Designing a minibinder against a Bacillota GTP pyrophosphokinase

The target is a GTP pyrophosphokinase from Bacillota, and the sequence used here may be a single domain of the protein. The site takes in its N-terminus, its first helix and a helix further along the chain, and it mixes hydrophobic side chains with lysines and glutamates. The binder is a helical minibinder of 87 residues. All structures and binding outcomes here are computed by a model, and none is measured in an experiment.

Target sequence: MNMLYLAFKISKKYHKGQKDKGGEDYFLHPLAVAKRVTTREEKITALLHDTLEDTSLTEEELLSFGFEKKIVDAVVLLTQKKEISRQEYLSKIKNDPLARTVKLADLSHNSEISRIPEPTKKDIERVEKYKREIEYLKGHLL

Starting binder sequence: MTFEEAIKNLRKLAKKMDPKDRKYIEKALKRFESGEISTMKGAFAANADLRSKLLEKDLMGKSEAMIDVLPAFRKKVEKREAREKKQ

The starting design meets the site with its third and fourth helices. From helix 3, Phe44 lies against target Glu60, Glu61 and Ser64, and Asn47 hydrogen bonds to target Ser64. From helix 4, Ile67 sits among target Leu6, Ile10, Lys13 and Phe65, while Asp68 and Arg74 form salt bridges with target Lys13 and Glu61, respectively. Each step mutates the binder and is compared with the baseline, the best design up to that point.

Step 1 combines Glu64Asp, Ile67Val and Leu70Arg in helix 4, and predicted binding is reduced. The model cannot place this variant reliably. In the baseline, Glu64 grazes target Tyr5 and Lys9, Ile67 occupies the hydrophobic patch, and Leu70 rests on target Glu61 and Phe65. Shortening two side chains and putting a charge beside an aromatic ring could each weaken the fit, but their effects cannot be separated.

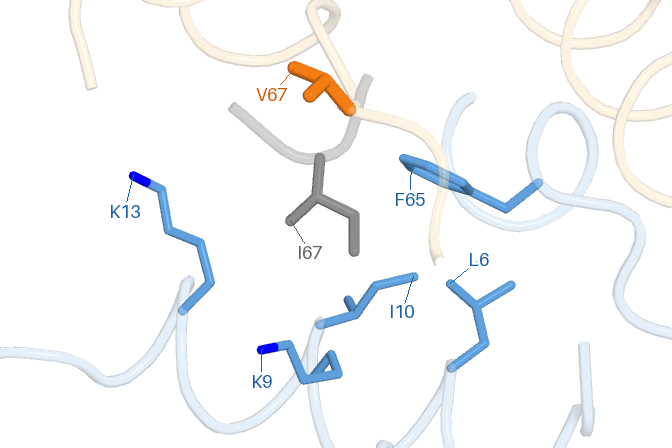
Ile67Val overlaid on the baseline pose near target Leu6, Lys9, Ile10, Lys13 and Phe65, with the old side chain gray, the new one orange and target residues blue. Each close-up shows one of several predicted models, with close polar atoms joined by dashes; the text follows the consensus of the predictions, so the two can differ.

Step 2 makes Glu64Gln alone, and the variant is expected to be a weaker binder. Its position on the target is again uncertain. Glutamine keeps roughly the shape of glutamate but drops the charge, which suggests that attraction to target Lys9 matters even though direct contact is light.

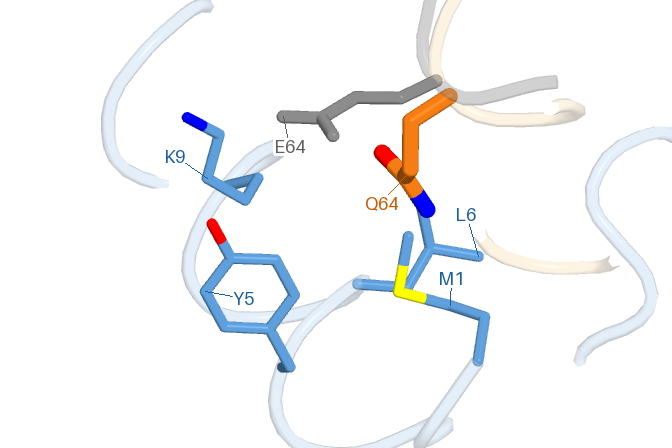
Glu64Gln overlaid on the baseline pose, with target Met1, Tyr5, Leu6 and Lys9.

With Ile67Met in step 3, predicted affinity falls. No dependable complex emerges to show what the methionine touches. Both residues are hydrophobic, so the patch around target Leu6, Ile10 and Phe65 probably responds to shape as well, preferring the branched isoleucine to a longer, more flexible chain.

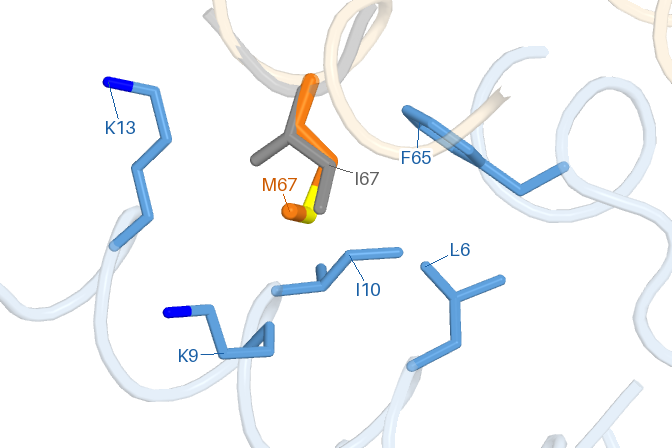
Ile67Met, with target Leu6, Lys9, Ile10, Lys13 and Phe65.

Step 4 introduces Arg22Ala in helix 2, and predicted binding is improved. Neither residue keeps in contact with the target, so the contacts offer no direct explanation. Alanine may steady the helix or shift the fold a little. Elsewhere, the Ile67 backbone gains a hydrogen bond to target Tyr14, Pro71 reaches target Glu61 and Arg74 reaches target Thr58, while Asn47 and Arg51 lose some packing around target Ser64 and Phe65. Ala22 enters the baseline.

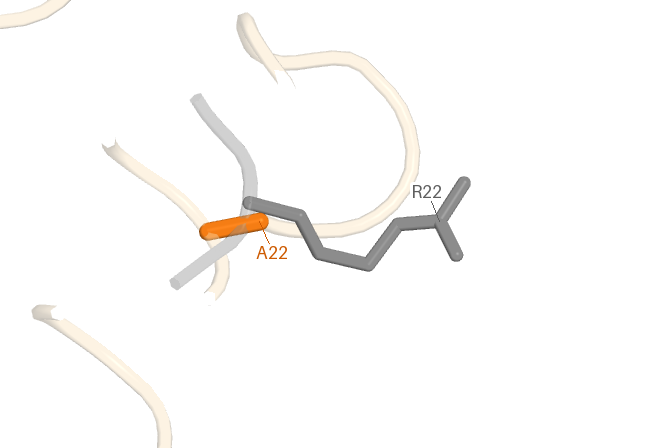
Arg22Ala, with no target residue near enough to be drawn.

Arg51Ile, Leu55Lys and Pro71Gln, made together in step 5, are predicted to boost binding. Arg51 in helix 3 only brushes the target by now, whereas isoleucine settles against target Phe65, a natural hydrophobic partner. Loop position 55 makes no lasting contact before or after. Gln71 keeps the proline's contact with target Tyr14, gives up target Glu61 and Phe65, and may let helix 4 form more regularly. Binder Glu56 also picks up target Met1 and a hydrogen bond to the backbone of target Asn2, although the hydrogen bonds from Asn47 to the target Ser64 backbone and from Ile67 to target Tyr14 disappear. No single mutation can take the credit, and all three are carried forward.

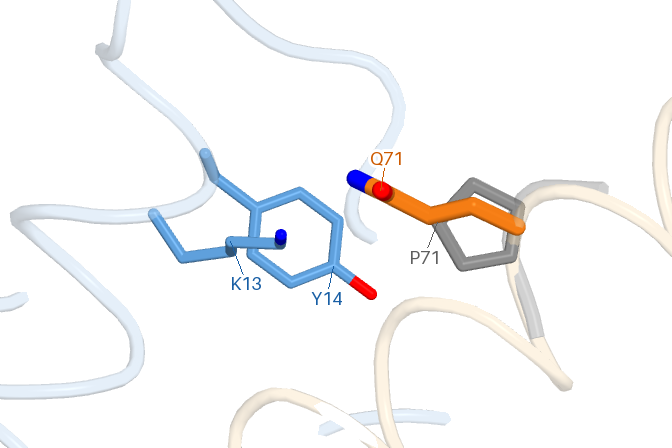
Pro71Gln, with the previous binder overlaid on the new pose beside target Lys13 and Tyr14.

Step 6 tests Leu59Gln in helix 4, and predicted affinity falls sharply. The leucine lies against target Met1, but the polar glutamine finds no stable partner. Binder Glu56 loses its hold on target Met1 and Asn2 as well, so the leucine appears to help secure this whole end of the interface.

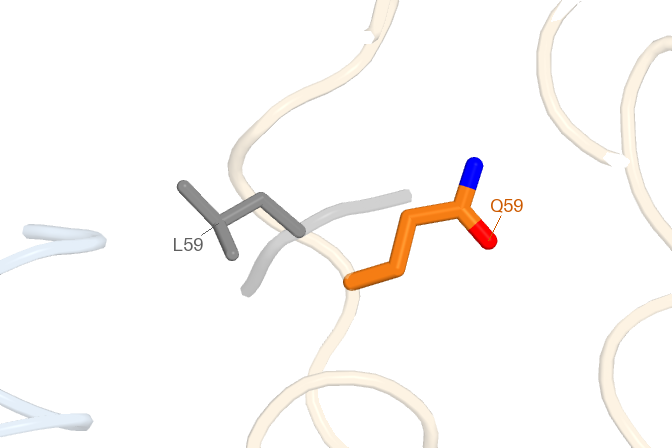
Leu59Gln, with the baseline binder overlaid on the new pose and no target residue near enough to be drawn.

After Leu59Ile, Met60Ile and Ile67Ser in step 7, the design is predicted to bind more weakly. Ile59 still touches target Met1. Ile60 keeps target Tyr5 but lacks the methionine's reach to target Met1 and Leu6. Ser67 hydrogen bonds to target Tyr14 and stays beside target Lys13, yet lets go of target Ile10 and Phe65. The new hydrogen bond probably fails to repay the hydrophobic contact lost across the two positions.

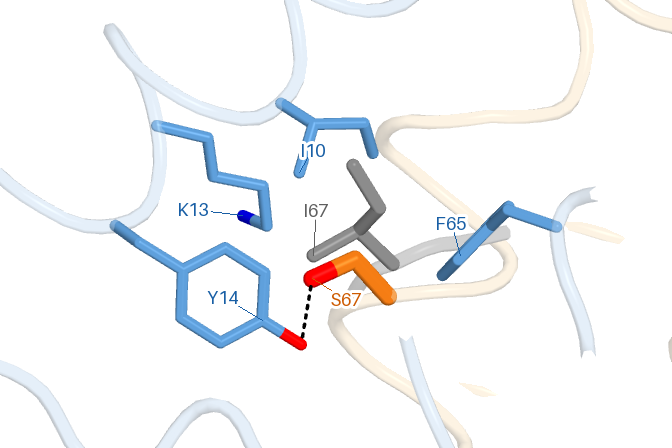
Ile67Ser, with target Ile10, Lys13, Tyr14 and Phe65.

Step 8 brings together Phe44Tyr, Glu56Leu and Ile67Phe, and predicted binding is greatly reduced. The model finds no convincing placement. Tyrosine adds a hydroxyl to the ring lying against target Glu60, Glu61 and Ser64, leucine cannot make the glutamate's hydrogen bond to target Asn2, and phenylalanine may be too bulky for the space beside target Ile10 and Phe65. Any of these could contribute.

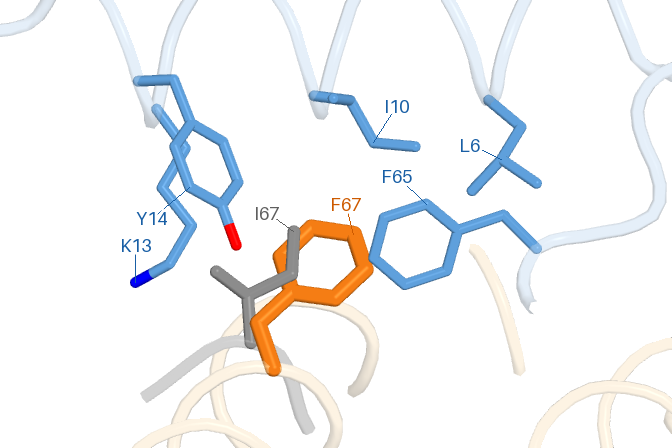
Ile67Phe, with target Leu6, Ile10, Lys13, Tyr14 and Phe65.

Step 9 pairs Asn47Arg with Glu56Leu, giving what is expected to be a much weaker binder. How it would sit on the target is unresolved. In the baseline, the compact Asn47 hydrogen bonds to target Ser64 and touches target Phe65, an arrangement that a long arginine may struggle to reproduce. Because Glu56 is replaced too, the cost of the arginine itself is unknown.

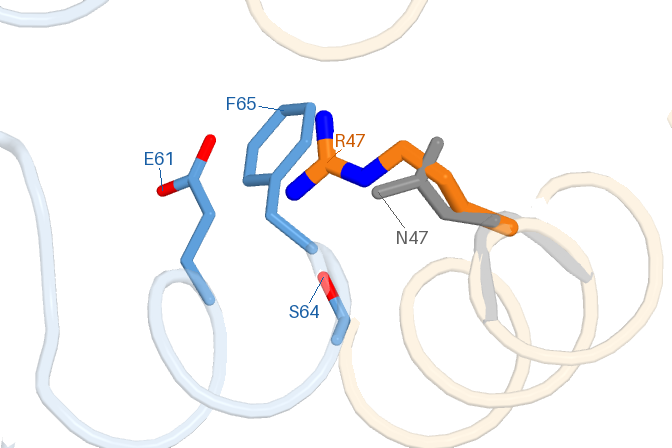
Asn47Arg overlaid on the baseline pose, with target Glu61, Ser64 and Phe65.

Lys41Met in helix 3, step 10, is predicted to diminish binding substantially. The lysine has no persistent contact, whereas the methionine touches target Glu60, and binder Ala48 gains a backbone hydrogen bond with target Ser64. These added contacts do not account for the outcome. One possibility is that the lysine's positive charge helps at a distance, given the acidic target residues nearby.

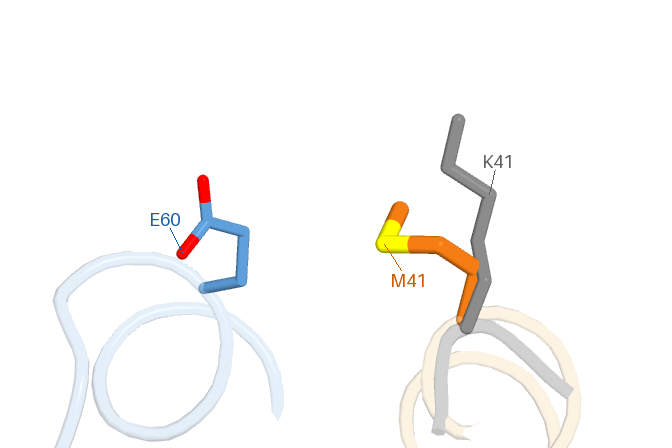
Lys41Met, with target Glu60.

Step 11 makes Leu70Tyr and Gln71Asp, and predicted affinity drops steeply. The modelled complex is too uncertain for new contacts to be read. The baseline has Leu70 against target Phe65 and Gln71 against target Tyr14. Tyrosine may crowd the first contact, while aspartate is shorter than glutamine, less suited to a helix, and brings negative charge toward target Glu61.

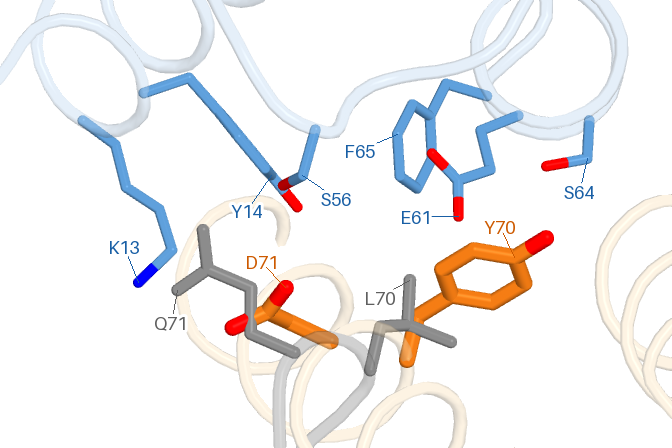
Leu70Tyr and Gln71Asp, with target Lys13, Tyr14, Ser56, Glu61, Ser64 and Phe65.

With Met60Gln and Ser63Asp in step 12, the design is predicted to bind far more weakly. Met60 spans target Met1, Tyr5 and Leu6, and glutamine holds none of them. Asp63 presses on target Leu6, which the serine only skims, but a carboxylate is a poor match for leucine. Binder Glu56 also loses its hydrogen bond to target Asn2. Both mutations put more polar groups against a hydrophobic surface, a likely reason for the decline.

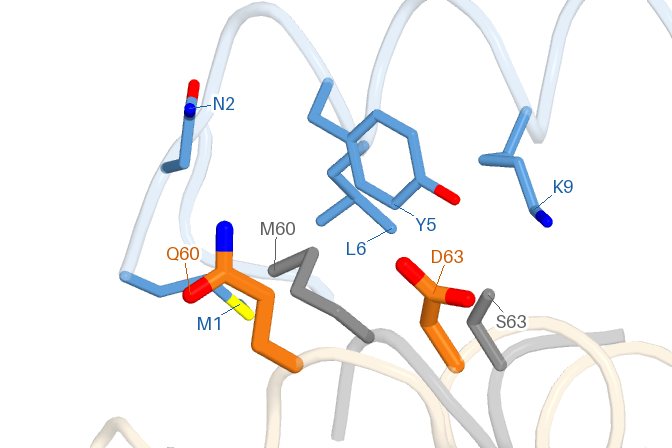
Met60Gln and Ser63Asp, with target Met1, Asn2, Tyr5, Leu6 and Lys9.

Step 13 combines Phe44Lys, Ala48Glu and Gln71Tyr, and predicted binding is severely reduced. The variant has no well-defined position on the target. Lysine might complement target Glu60 and Glu61, but it gives up the phenylalanine's broad face. Glu48 puts a negative charge by target Ser64, near those same glutamates, and Tyr71 adds bulk beside target Tyr14. The blame cannot be divided among them.

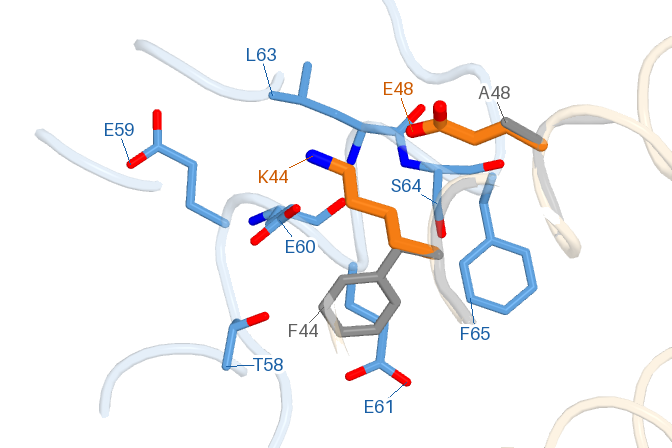
Phe44Lys and Ala48Glu overlaid on the baseline pose, with target Thr58, Glu59, Glu60, Glu61, Leu63, Ser64 and Phe65.

Step 14 takes Glu56Leu on its own, and predicted affinity falls a long way. The glutamate touches target Met1 and hydrogen bonds to the target Asn2 backbone, while leucine merely brushes Asn2. Binder Met60 slips off target Met1 too. The exposed start of the target chain seems to need a hydrogen bond acceptor here. This mutation alone could account for the poor predictions in steps 8 and 9, which leaves the other mutations in those steps hard to judge.

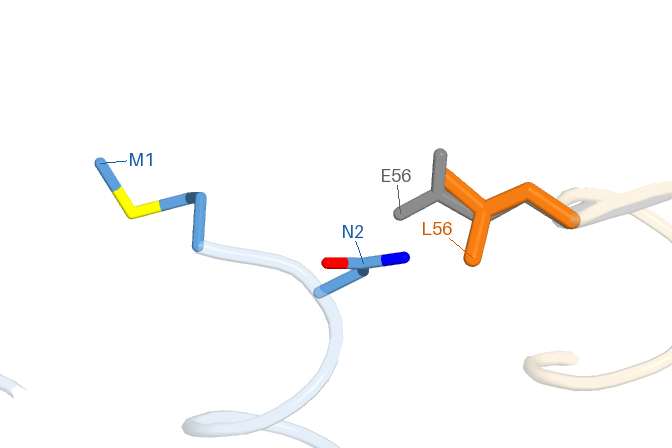
Glu56Leu, with target Met1 and Asn2.

Step 15 makes Ala48Arg and Gly61Ala, and the design is predicted to bind much more tightly. Arg48 touches target Ser64, as the alanine does, and its charge may suit the acidic surroundings, although no salt bridge appears. Position 61 has no regular target contact either way, but alanine generally stabilizes a helix relative to glycine. Binder Asn47 regains its packing and backbone hydrogen bond with target Ser64, and Glu56 trades its earlier contacts for a hydrogen bond to the target Met1 backbone. Both mutations join the baseline, with their separate contributions unknown.

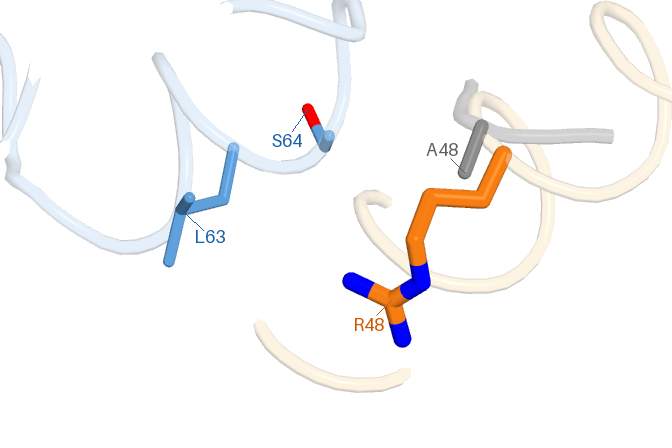
Ala48Arg, with target Leu63 and Ser64.

Phe44Tyr and Leu70Pro, in step 16, are predicted to diminish binding greatly. The model cannot settle on a placement. Phe44 and Leu70 both touch target Glu61 in the baseline, and Leu70 also covers target Phe65. Proline removes that leucine and probably distorts helix 4, so the result says little about the tyrosine alone.

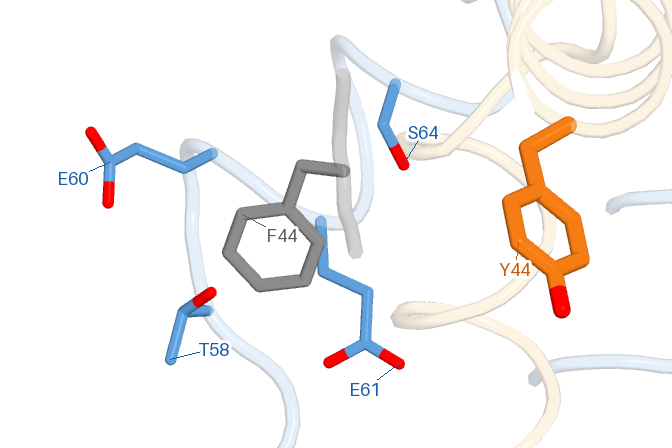
Phe44Tyr overlaid on the baseline pose, with target Thr58, Glu60, Glu61 and Ser64.

The best design overall comes from step 15 and carries Arg22Ala, Ala48Arg, Arg51Ile, Leu55Lys, Gly61Ala and Pro71Gln. It is expected to be a much stronger binder than the starting design, and its interface is modelled with confidence.

Final binder sequence: MTFEEAIKNLRKLAKKMDPKDAKYIEKALKRFESGEISTMKGAFAANRDLISKLKEKDLMAKSEAMIDVLQAFRKKVEKREAREKKQ

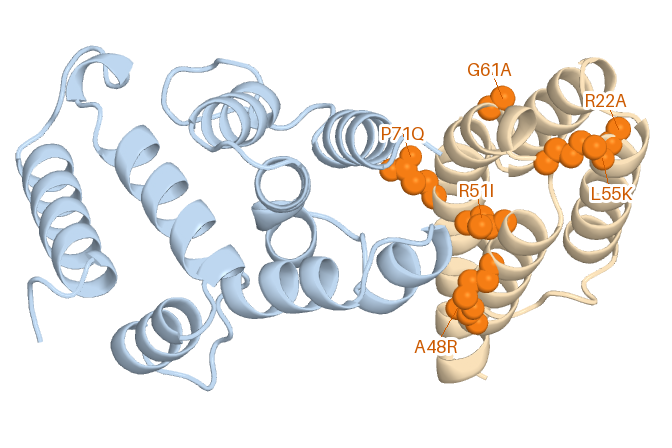
The final complex, with the target pale blue, the binder pale orange and side chains that differ from the start shown as orange spheres.

The predictions favor a binder that covers the target's hydrophobic residues with well-fitted aliphatic side chains. Binder Ile67 is central, touching target Lys9, Ile10, Lys13, Tyr14 and Phe65, and even methionine serves less well there. Binder Ile51, Met66 and Leu70 surround target Phe65, while Leu59 and Met60 cover target Met1, with Met60 extending to Tyr5 and Leu6. On helix 3, the favored design keeps Phe44 against target Glu60, Glu61 and Ser64, and places Asn47 and Arg48 at target Ser64, though none of the three is tested alone.

Around that core, the predictions favor matched polar groups: binder Glu56 accepting a hydrogen bond from the target's N-terminal backbone, Glu64 pairing with target Lys9, and Lys41 kept near the acidic stretch. The salt bridges from binder Asp68 to target Lys13 and from Arg74 to target Glu61 are present in both the starting and final designs, but go untested. Alanine at binder positions 22 and 61, and glutamine in place of Pro71, accompany predicted gains, perhaps by supporting the helices. The changes to avoid, on these predictions, are polar replacements at binder positions 59 and 60, a different size or shape at 67, and loss of the charged side chains at 41, 56 and 64. Arginine, tyrosine and proline at 70 also look unpromising, although each is seen only alongside other mutations.